# Designing a minibinder against a lactoylglutathione lyase family protein

The target is a lactoylglutathione lyase family protein from Pseudonocardiaceae.

Target sequence: MSETLNSSGFFELGSDDPQRTEEFYGSLFGWNFGPGHGRPYTFITLPNGRMLGALWDTTEEPGTGLPPNYIVNVIEVADVEDTVRRATEAGGTVVISPTRVEQGTHFAYLRDPAGLLFAVATPVAEQQG

Starting binder sequence: PISLRDIFAEGLELYKKSGGKFPVPPFNAAAAVAAMRNGIDIQDLIEVADEFFDKVKEWKKQQ

Computed backbone of the complex, before any changes:
Amino acid sequence: MSETLNSSGFFELGSDDPQRTEEFYGSLFGWNFGPGHGRPYTFITLPNGRMLGALWDTTEEPGTGLPPNYIVNVIEVADVEDTVRRATEAGGTVVISPTRVEQGTHFAYLRDPAGLLFAVATPVAEQQG
Amino acid sequence: PISLRDIFAEGLELYKKSGGKFPVPPFNAAAAVAAMRNGIDIQDLIEVADEFFDKVKEWKKQQ
């Protein structure tokens, strides 16, 4: 079983002023944001190349339930649909329904009972011939 | 091993098929997590994601 299951190793920031967000975290912690201007989604790395997360420009597309400014941890799970079922039974709600990309990704965005956003994803591509 | 180009190609097709309703931020986040767990070079992820956004922008101009 993967050592990273049920843990978070990636976060996503949403911002309606992504340039200001980049300047703030860049000056405070030395985070790098790339690729550069003209992209609504940029990745956040440390100078040593470690990936931390990403930054989404919430003004690019009207959100389908995402607020203009947010942070979401992406929790790695074995089974997105089972996790969503268990989450909703426990008082959570679905923001972005389970979505499968057959080539190797499956994800959902949820709120916990207090309304706090989080995401779940399967990080392992299944090598099915 | 996974192929980022295949993942993003399918993501683009799903985006078009949905009429632009495909959830782009979560898709990119999930693809990034998959890339990290499969030892894929971060620069390759960034390049493929960048190409994806170019193709989305081009498709939106045609609508």

Every structure here is predicted, and every outcome comes from comparing computed interfaces rather than from measurement.

## Candidate 1

How does replacing the binder's Ala29 with Pro change affinity for the target?

Result: Predicted affinity falls sharply, so the starting binder remains the working design.

Ala29, in the second helix, rests against target Phe10 and hydrogen-bonds through its backbone to target Tyr41. With proline, no reliable bound arrangement emerges. Its ring adds bulk and removes the backbone NH, and either could disturb this close fit.

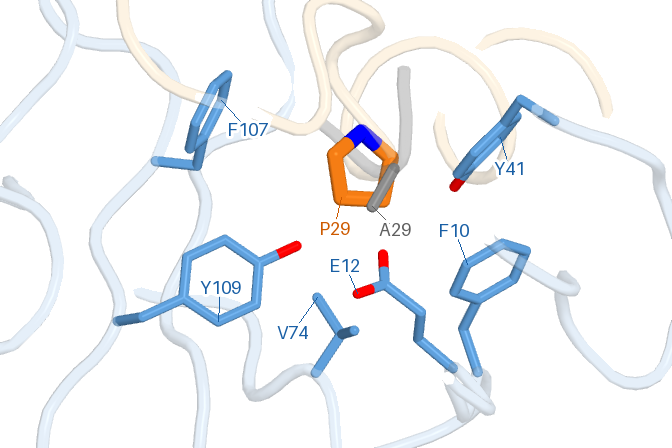
Ala29 to Pro, with the old side chain gray, the new one orange, and target residues including Phe10 and Tyr41 blue. Only one of the repeated predictions is pictured each time, with dashes for its possible hydrogen bonds; a bond that most other predictions lack is treated as absent in the text.

## Candidate 2

Is it true that Asp6 to Gly with Glu10 to Ile would leave binding unaffected?

Result: No, predicted binding drops steeply.

Both first-helix residues touch target Gln103. Glu10 also meets target Val101 and hydrogen-bonds to the backbone of Glu102 and Gln103. The candidate's placement is uncertain. Isoleucine's side chain cannot make those bonds and glycine tends to loosen helices, so either could be responsible.

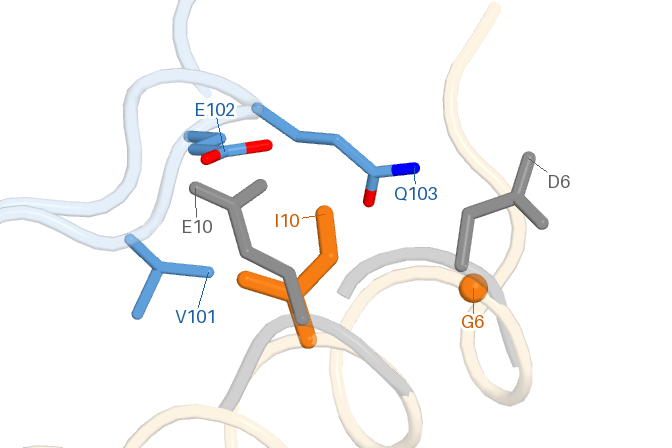
Asp6 to Gly and Glu10 to Ile beside target Val101, Glu102 and Gln103.

## Candidate 3

Is Pro25 to Asn harmful or helpful to the complex?

Result: Very harmful, according to the prediction.

Pro25, early in the second helix, lies against target Tyr41 and Trp56. With asparagine, the binder finds no convincing position. A rigid, nonpolar ring probably suits these aromatic neighbours better than a flexible, polar amide.

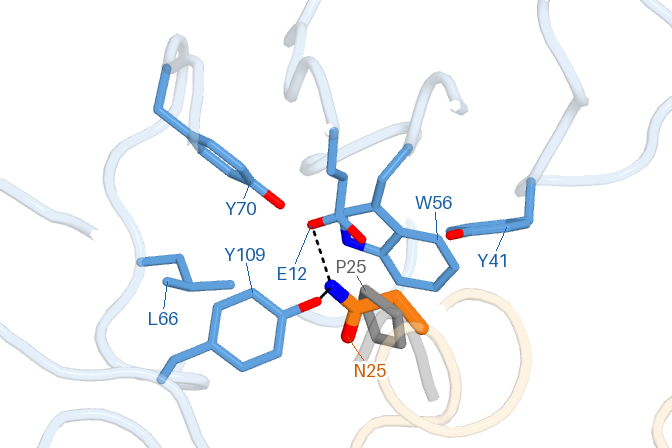
Pro25 to Asn among target residues including Tyr41 and Trp56.

## Candidate 4

How would Pro1 to Leu with Phe53 to Leu change the binder's engagement with the target?

Result: Modelled engagement weakens greatly.

Pro1, at the binder's tip, has no lasting target contact, whereas Phe53 in the third helix meets target Arg39, Pro40 and Tyr41. No dependable complex is predicted. Losing the broad aromatic ring is the likelier cause, though the replacements are not separated.

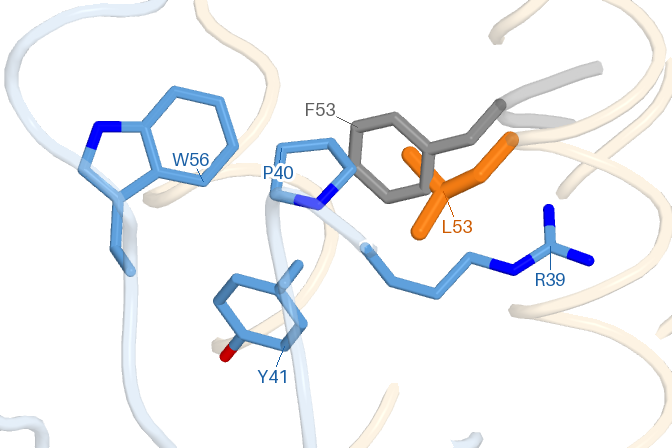
Phe53 to Leu beside target Arg39, Pro40, Tyr41 and Trp56.

## Candidate 5

Suppose your budget covers only candidates that improve binding. Does Leu14 to Phe with Arg37 to Ala qualify?

Result: It does not; predicted binding goes down.

Arg37, in the second helix, forms a salt bridge with target Glu76, hydrogen-bonds to Thr4 and touches Pro123. Alanine only grazes Thr4 and Glu76. In the first helix, Phe14 meets target Val101 more fully than leucine does, but binder Asp6 and Ile7 lose contacts. Packing gained here and elsewhere apparently cannot offset the losses.

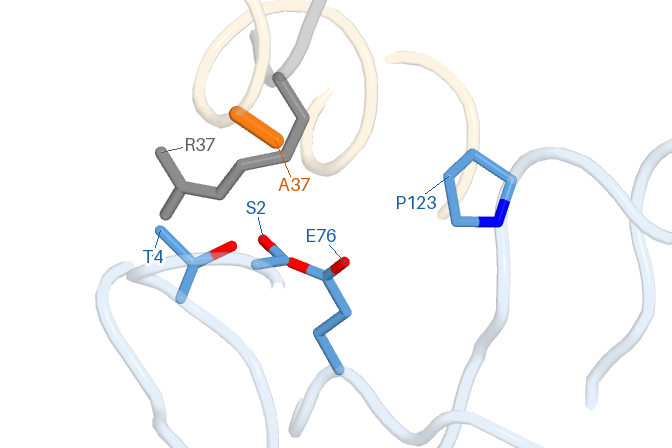
Arg37 to Ala near target Thr4, Glu76 and Pro123.

## Candidate 6

How does Leu14 to Gln with Asp50 to Glu change affinity?

Result: Expected affinity is much lower.

Binder Leu14 brushes target Arg100 and Val101, while Asp50 in the third helix pairs with target Arg39. The candidate cannot be placed reliably. Glutamate keeps the charge but may be too long, and polar glutamine may upset packing around the first helix.

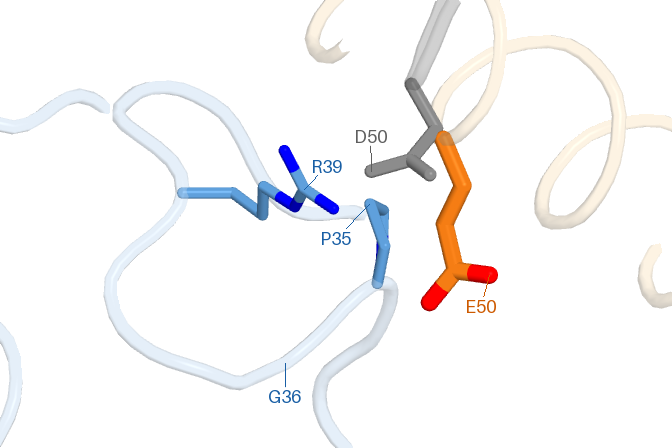
Asp50 to Glu beside target Pro35, Gly36 and Arg39.

## Candidate 7

Would Ala29 to Ile leave binding unaffected?

Result: No, computed binding falls a long way.

The binder's fit against target Phe10 and Tyr41 gives way to an uncertain arrangement. Isoleucine keeps the backbone NH that proline lacks, yet both fare badly. The simplest shared explanation is that this site has little room beyond alanine's methyl group.

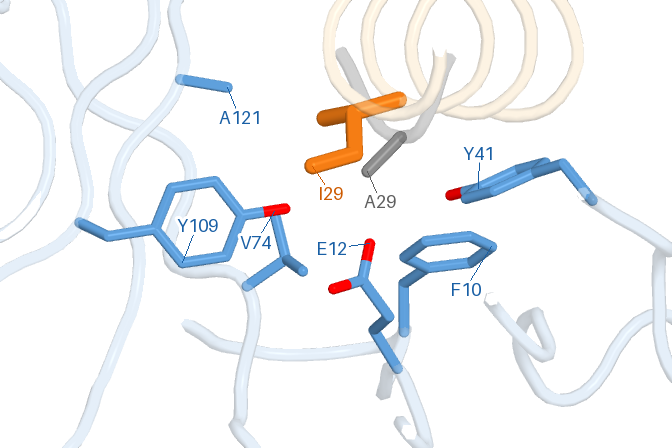
Ala29 to Ile among target residues including Phe10, Tyr41 and Val74.

## Candidate 8

Is the binder replacement Lys60 to Arg harmful or helpful to the complex?

Result: It is predicted to help, and Arg60 enters the working design.

Lys60, late in the third helix, has no consistent partner on the target. Arginine forms salt bridges with target Glu60 and Glu61. Since the charge is unchanged, the gain probably reflects the reach and broad hydrogen-bonding edge of its guanidinium group.

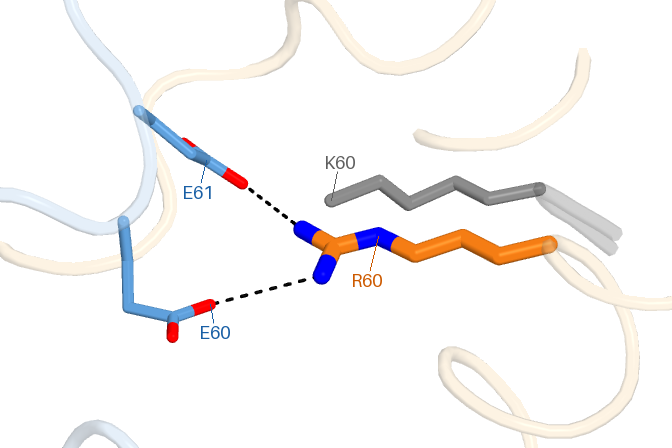
Binder Lys60 to Arg beside target Glu60 and Glu61.

## Candidate 9

How would Glu10 to Gln with Phe22 to Tyr change engagement?

Result: Predicted engagement is far weaker, and neither replacement is kept.

Binder Glu10 bonds to the target backbone at Glu102 and Gln103, and Phe22, in a binder loop, touches target Thr99. Both replacements look mild, yet the binding arrangement becomes doubtful. Neutral glutamine may accept those bonds less well, or tyrosine's hydroxyl may fit poorly.

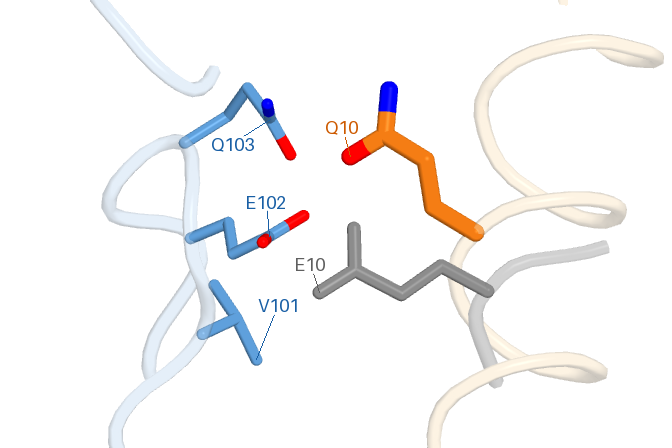
Glu10 to Gln beside target Val101, Glu102 and Gln103.

## Candidate 10

If only better binding earns a place, does Ala30 to Gly qualify?

Result: It does not; modelled binding declines severely.

Ala30, in the second helix, nestles against target Thr105 and Phe107. Glycine makes a backbone hydrogen bond to Thr105 but gives up that packing, and binder Ala29 loses contact with target Phe10. The methyl group probably both fills space and steadies the helix.

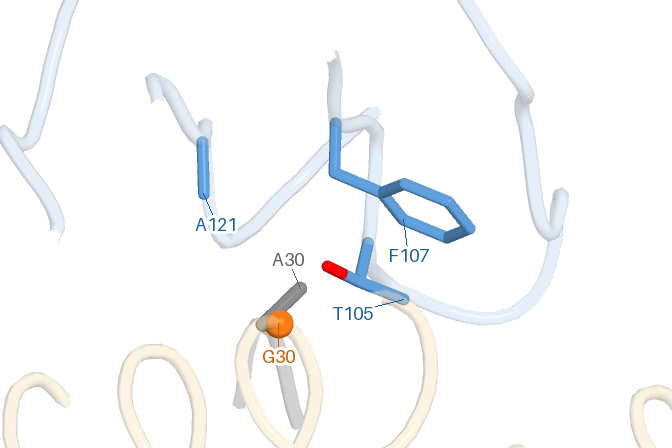
Ala30 to Gly near target Thr105, Phe107 and Ala121.

## Candidate 11

How does Asn28 to Ile change affinity?

Result: Predicted affinity is about the same, so the working design keeps Asn28.

In the second helix, Asn28 touches target Tyr41. Isoleucine does too and also reaches target Phe43. Elsewhere, binder Met36 gains target Phe10 while binder Val24 loses target Trp56. These shifts may cancel: a new hydrophobic contact need not improve the whole interface.

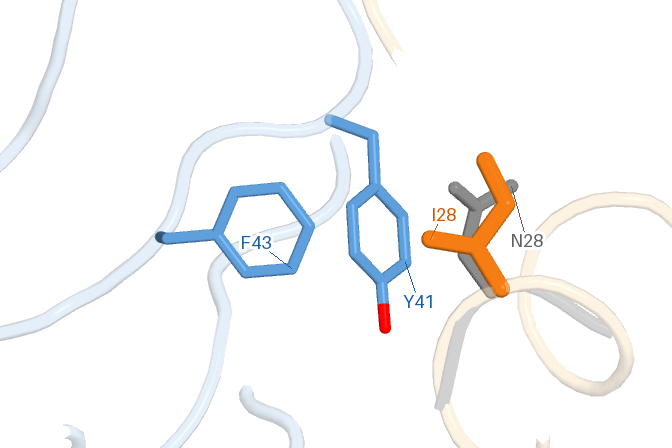
Asn28 to Ile beside target Tyr41 and Phe43.

## Candidate 12

Is it true that Val24 to Leu with Pro26 to Ala would leave binding unaffected?

Result: No, predicted binding rises, and both join the working design.

At the start of the second helix, Leu24 retains valine's contact with target Trp56 and extends to Glu61. Ala26 meets the same target residues as proline: Ile96, Phe107 and Tyr109. Binder Met36 and Leu45 also pick up target Phe10 and Met51, respectively. Longer reach or a less constrained backbone may help, but neither replacement can take sole credit.

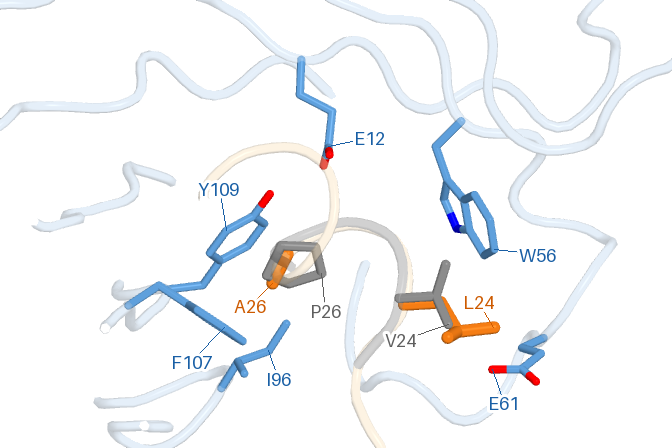
Val24 to Leu and Pro26 to Ala near target Trp56, Glu61, Ile96, Phe107 and Tyr109.

## Candidate 13

Is Lys57 to Arg with Arg60 to Lys harmful or helpful?

Result: Neither; the computed effect is roughly neutral, and the working design stands.

In the third helix, Arg57 adds a hydrogen bond to the backbone of target Gly38 but, like lysine, sits near the positive charge of target Arg39. Binder Lys60 keeps the salt bridge to target Glu61 and loses the one to Glu60. Gain and loss plausibly balance.

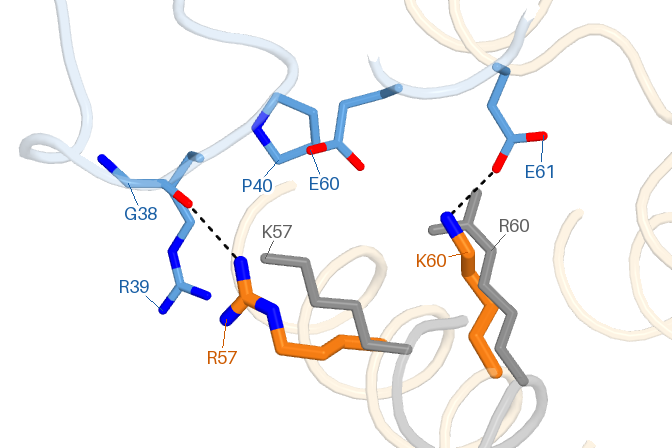
Lys57 to Arg and Arg60 to Lys near target Gly38, Arg39, Glu60 and Glu61.

## Candidate 14

How would Leu14 to Val with Ala26 to Pro change engagement?

Result: It is expected to weaken considerably.

Binder position 14 trades target Val101 for Thr99. Pro26 still meets target Ile96, Phe107 and Tyr109, but nearby contacts rearrange, with binder Pro23 losing Phe107 and binder Leu24 losing target Glu61. Earlier working designs accommodate Pro26, so valine or the combination may matter; the contacts do not explain so large a drop.

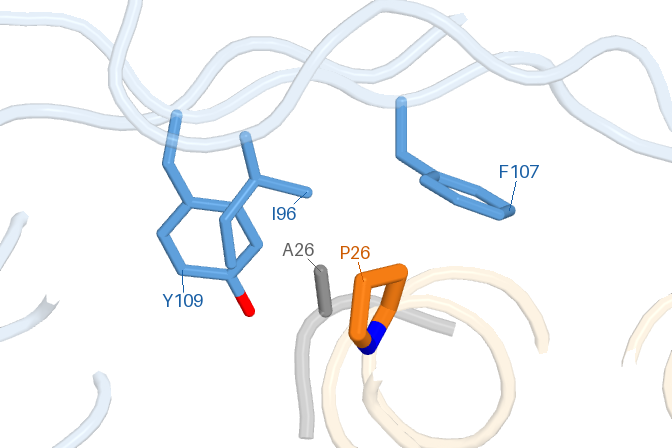
Ala26 to Pro beside target Ile96, Phe107 and Tyr109.

## Candidate 15

With a budget only for improved binding, does Ala49 to Lys with Asp50 to Asn qualify?

Result: It qualifies; predicted binding goes up, and the working design takes both.

In the third helix, Lys49 keeps alanine's contact with target Phe43, lies against Tyr41 and hydrogen-bonds to that tyrosine's backbone. Asn50 gives up the salt bridge to target Arg39 but still touches it, bonds to it through its own backbone, and also bonds to the backbone of target Pro35. Together, the new interactions appear to outweigh the lost charge pair.

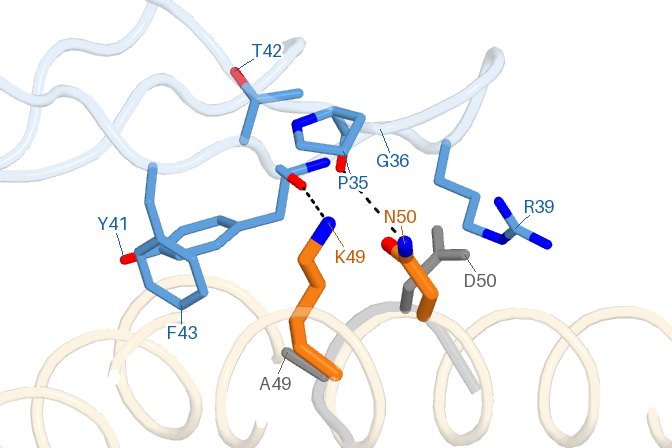
Ala49 to Lys and Asp50 to Asn near target Pro35, Arg39, Tyr41 and Phe43.

## Candidate 16

How does Leu45 to Pro with Ile46 to Leu change affinity?

Result: Modelled affinity drops heavily.

Binder Leu45 covers target Phe43 and Met51, and binder Ile46 touches target Pro35. The candidate has no trustworthy placement. Proline within the third helix probably distorts it, although the change of shape at position 46 may contribute.

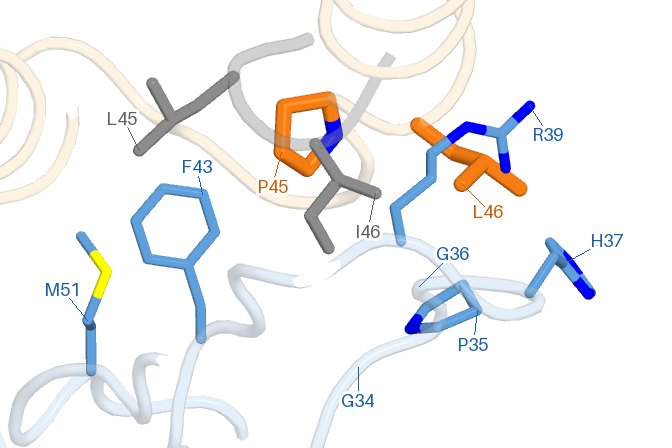
Leu45 to Pro and Ile46 to Leu, overlaid on the working design's pose, near target Pro35, Phe43 and Met51.

## Candidate 17

Would Leu45 to Phe with Asn50 to His leave binding unaffected?

Result: No, predicted binding is much poorer.

Rings replace both the leucine against target Phe43 and Met51 and the asparagine bonded to target Pro35 and Arg39. Where the binder then sits is unclear. Crowding at either position is a reasonable guess.

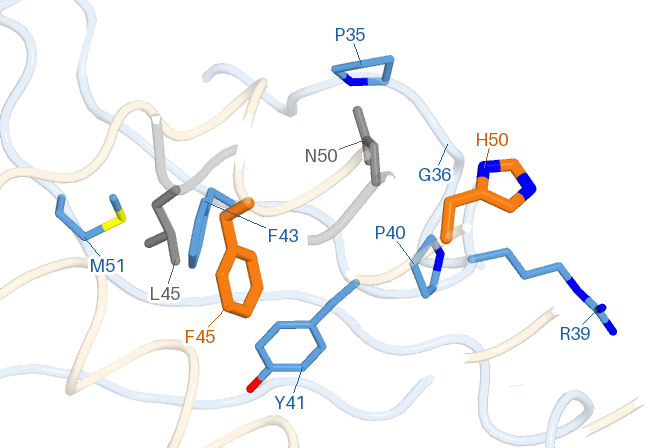
Leu45 to Phe and Asn50 to His near target Pro35, Arg39, Phe43 and Met51.

## Candidate 18

Is Ala26 to Ile with Arg37 to Lys harmful or helpful?

Result: Strongly harmful to the predicted complex.

Ile26 loses target Ile96 but reaches Val74 and Ala119 and adds a backbone hydrogen bond to Tyr109. Lys37 keeps the salt bridge to target Glu76 and bonds to Thr4, but loses Pro123. Binder Val33 and Leu45 also lose target Val74 and Met51, respectively. The branched isoleucine may shift the second helix, though lysine could share the blame.

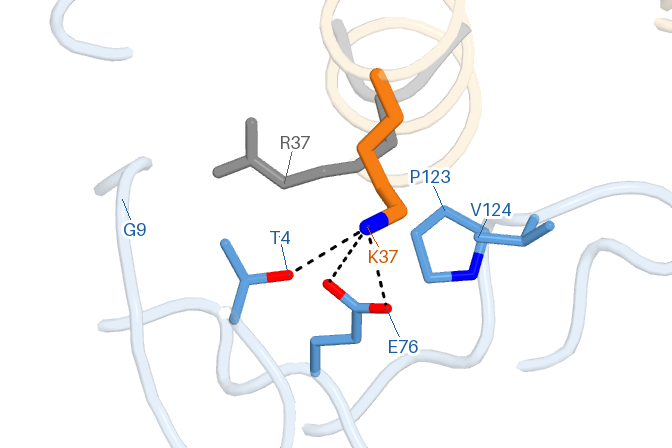
Arg37 to Lys near target Thr4, Glu76 and Pro123.

## Candidate 19

How would Asn50 to Tyr change engagement?

Result: Computed engagement weakens drastically, and Asn50 stays.

Without the asparagine that bonds to target Pro35 and Arg39, no credible bound arrangement appears. This lone replacement suggests that the target loop prefers a short polar side chain, consistent with the candidates carrying glutamate or histidine here.

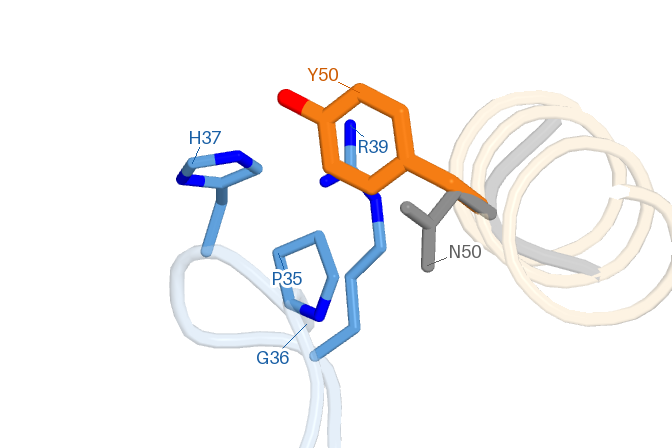
Asn50 to Tyr, overlaid on the working design's pose, beside target Pro35, Gly36, His37 and Arg39.

## What the predictions favor

The best design overall is candidate 15, predicted to bind far better than the start. It carries Val24 to Leu, Pro26 to Ala, Ala49 to Lys, Asp50 to Asn and Lys60 to Arg.

Final sequence: PISLRDIFAEGLELYKKSGGKFPLPAFNAAAAVAAMRNGIDIQDLIEVKNEFFDKVKEWRKQQ

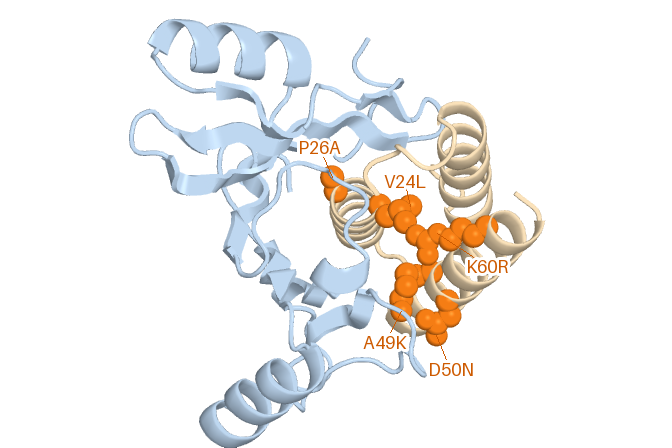
The final complex, with the target pale blue, the binder pale orange and side chains that differ from the start as orange spheres.

At the centre of the interface, the predictions favor small side chains on the binder's second helix: Ala26, Ala29 and Ala30 against a largely aromatic target surface of Phe10, Tyr41, Phe107 and Tyr109. At one end, nonpolar Leu24 and Pro25 cover target Trp56. At the other, Arg37 pairs with target Glu76.

Along the third helix, they favor hydrophobic Leu45 against target Phe43 and Met51, and aromatic Phe53 against target Pro40 and Tyr41. Polar binder residues secure the edges: Lys49, short Asn50 and the first helix's Glu10 bond to the target backbone, while Asp54 and Arg60 pair with target Arg39 and Glu60.

Single replacements argue against bulk at binder positions 29 and 50, glycine at 30 and asparagine at 25. Paired replacements add less certain warnings against changing Glu10, Leu14, Arg37, Leu45 or Phe53, or enlarging Ala26. Overall, the predictions favor a close-fitting, alanine-rich helix flanked by polar side chains whose length matches their partners on the target.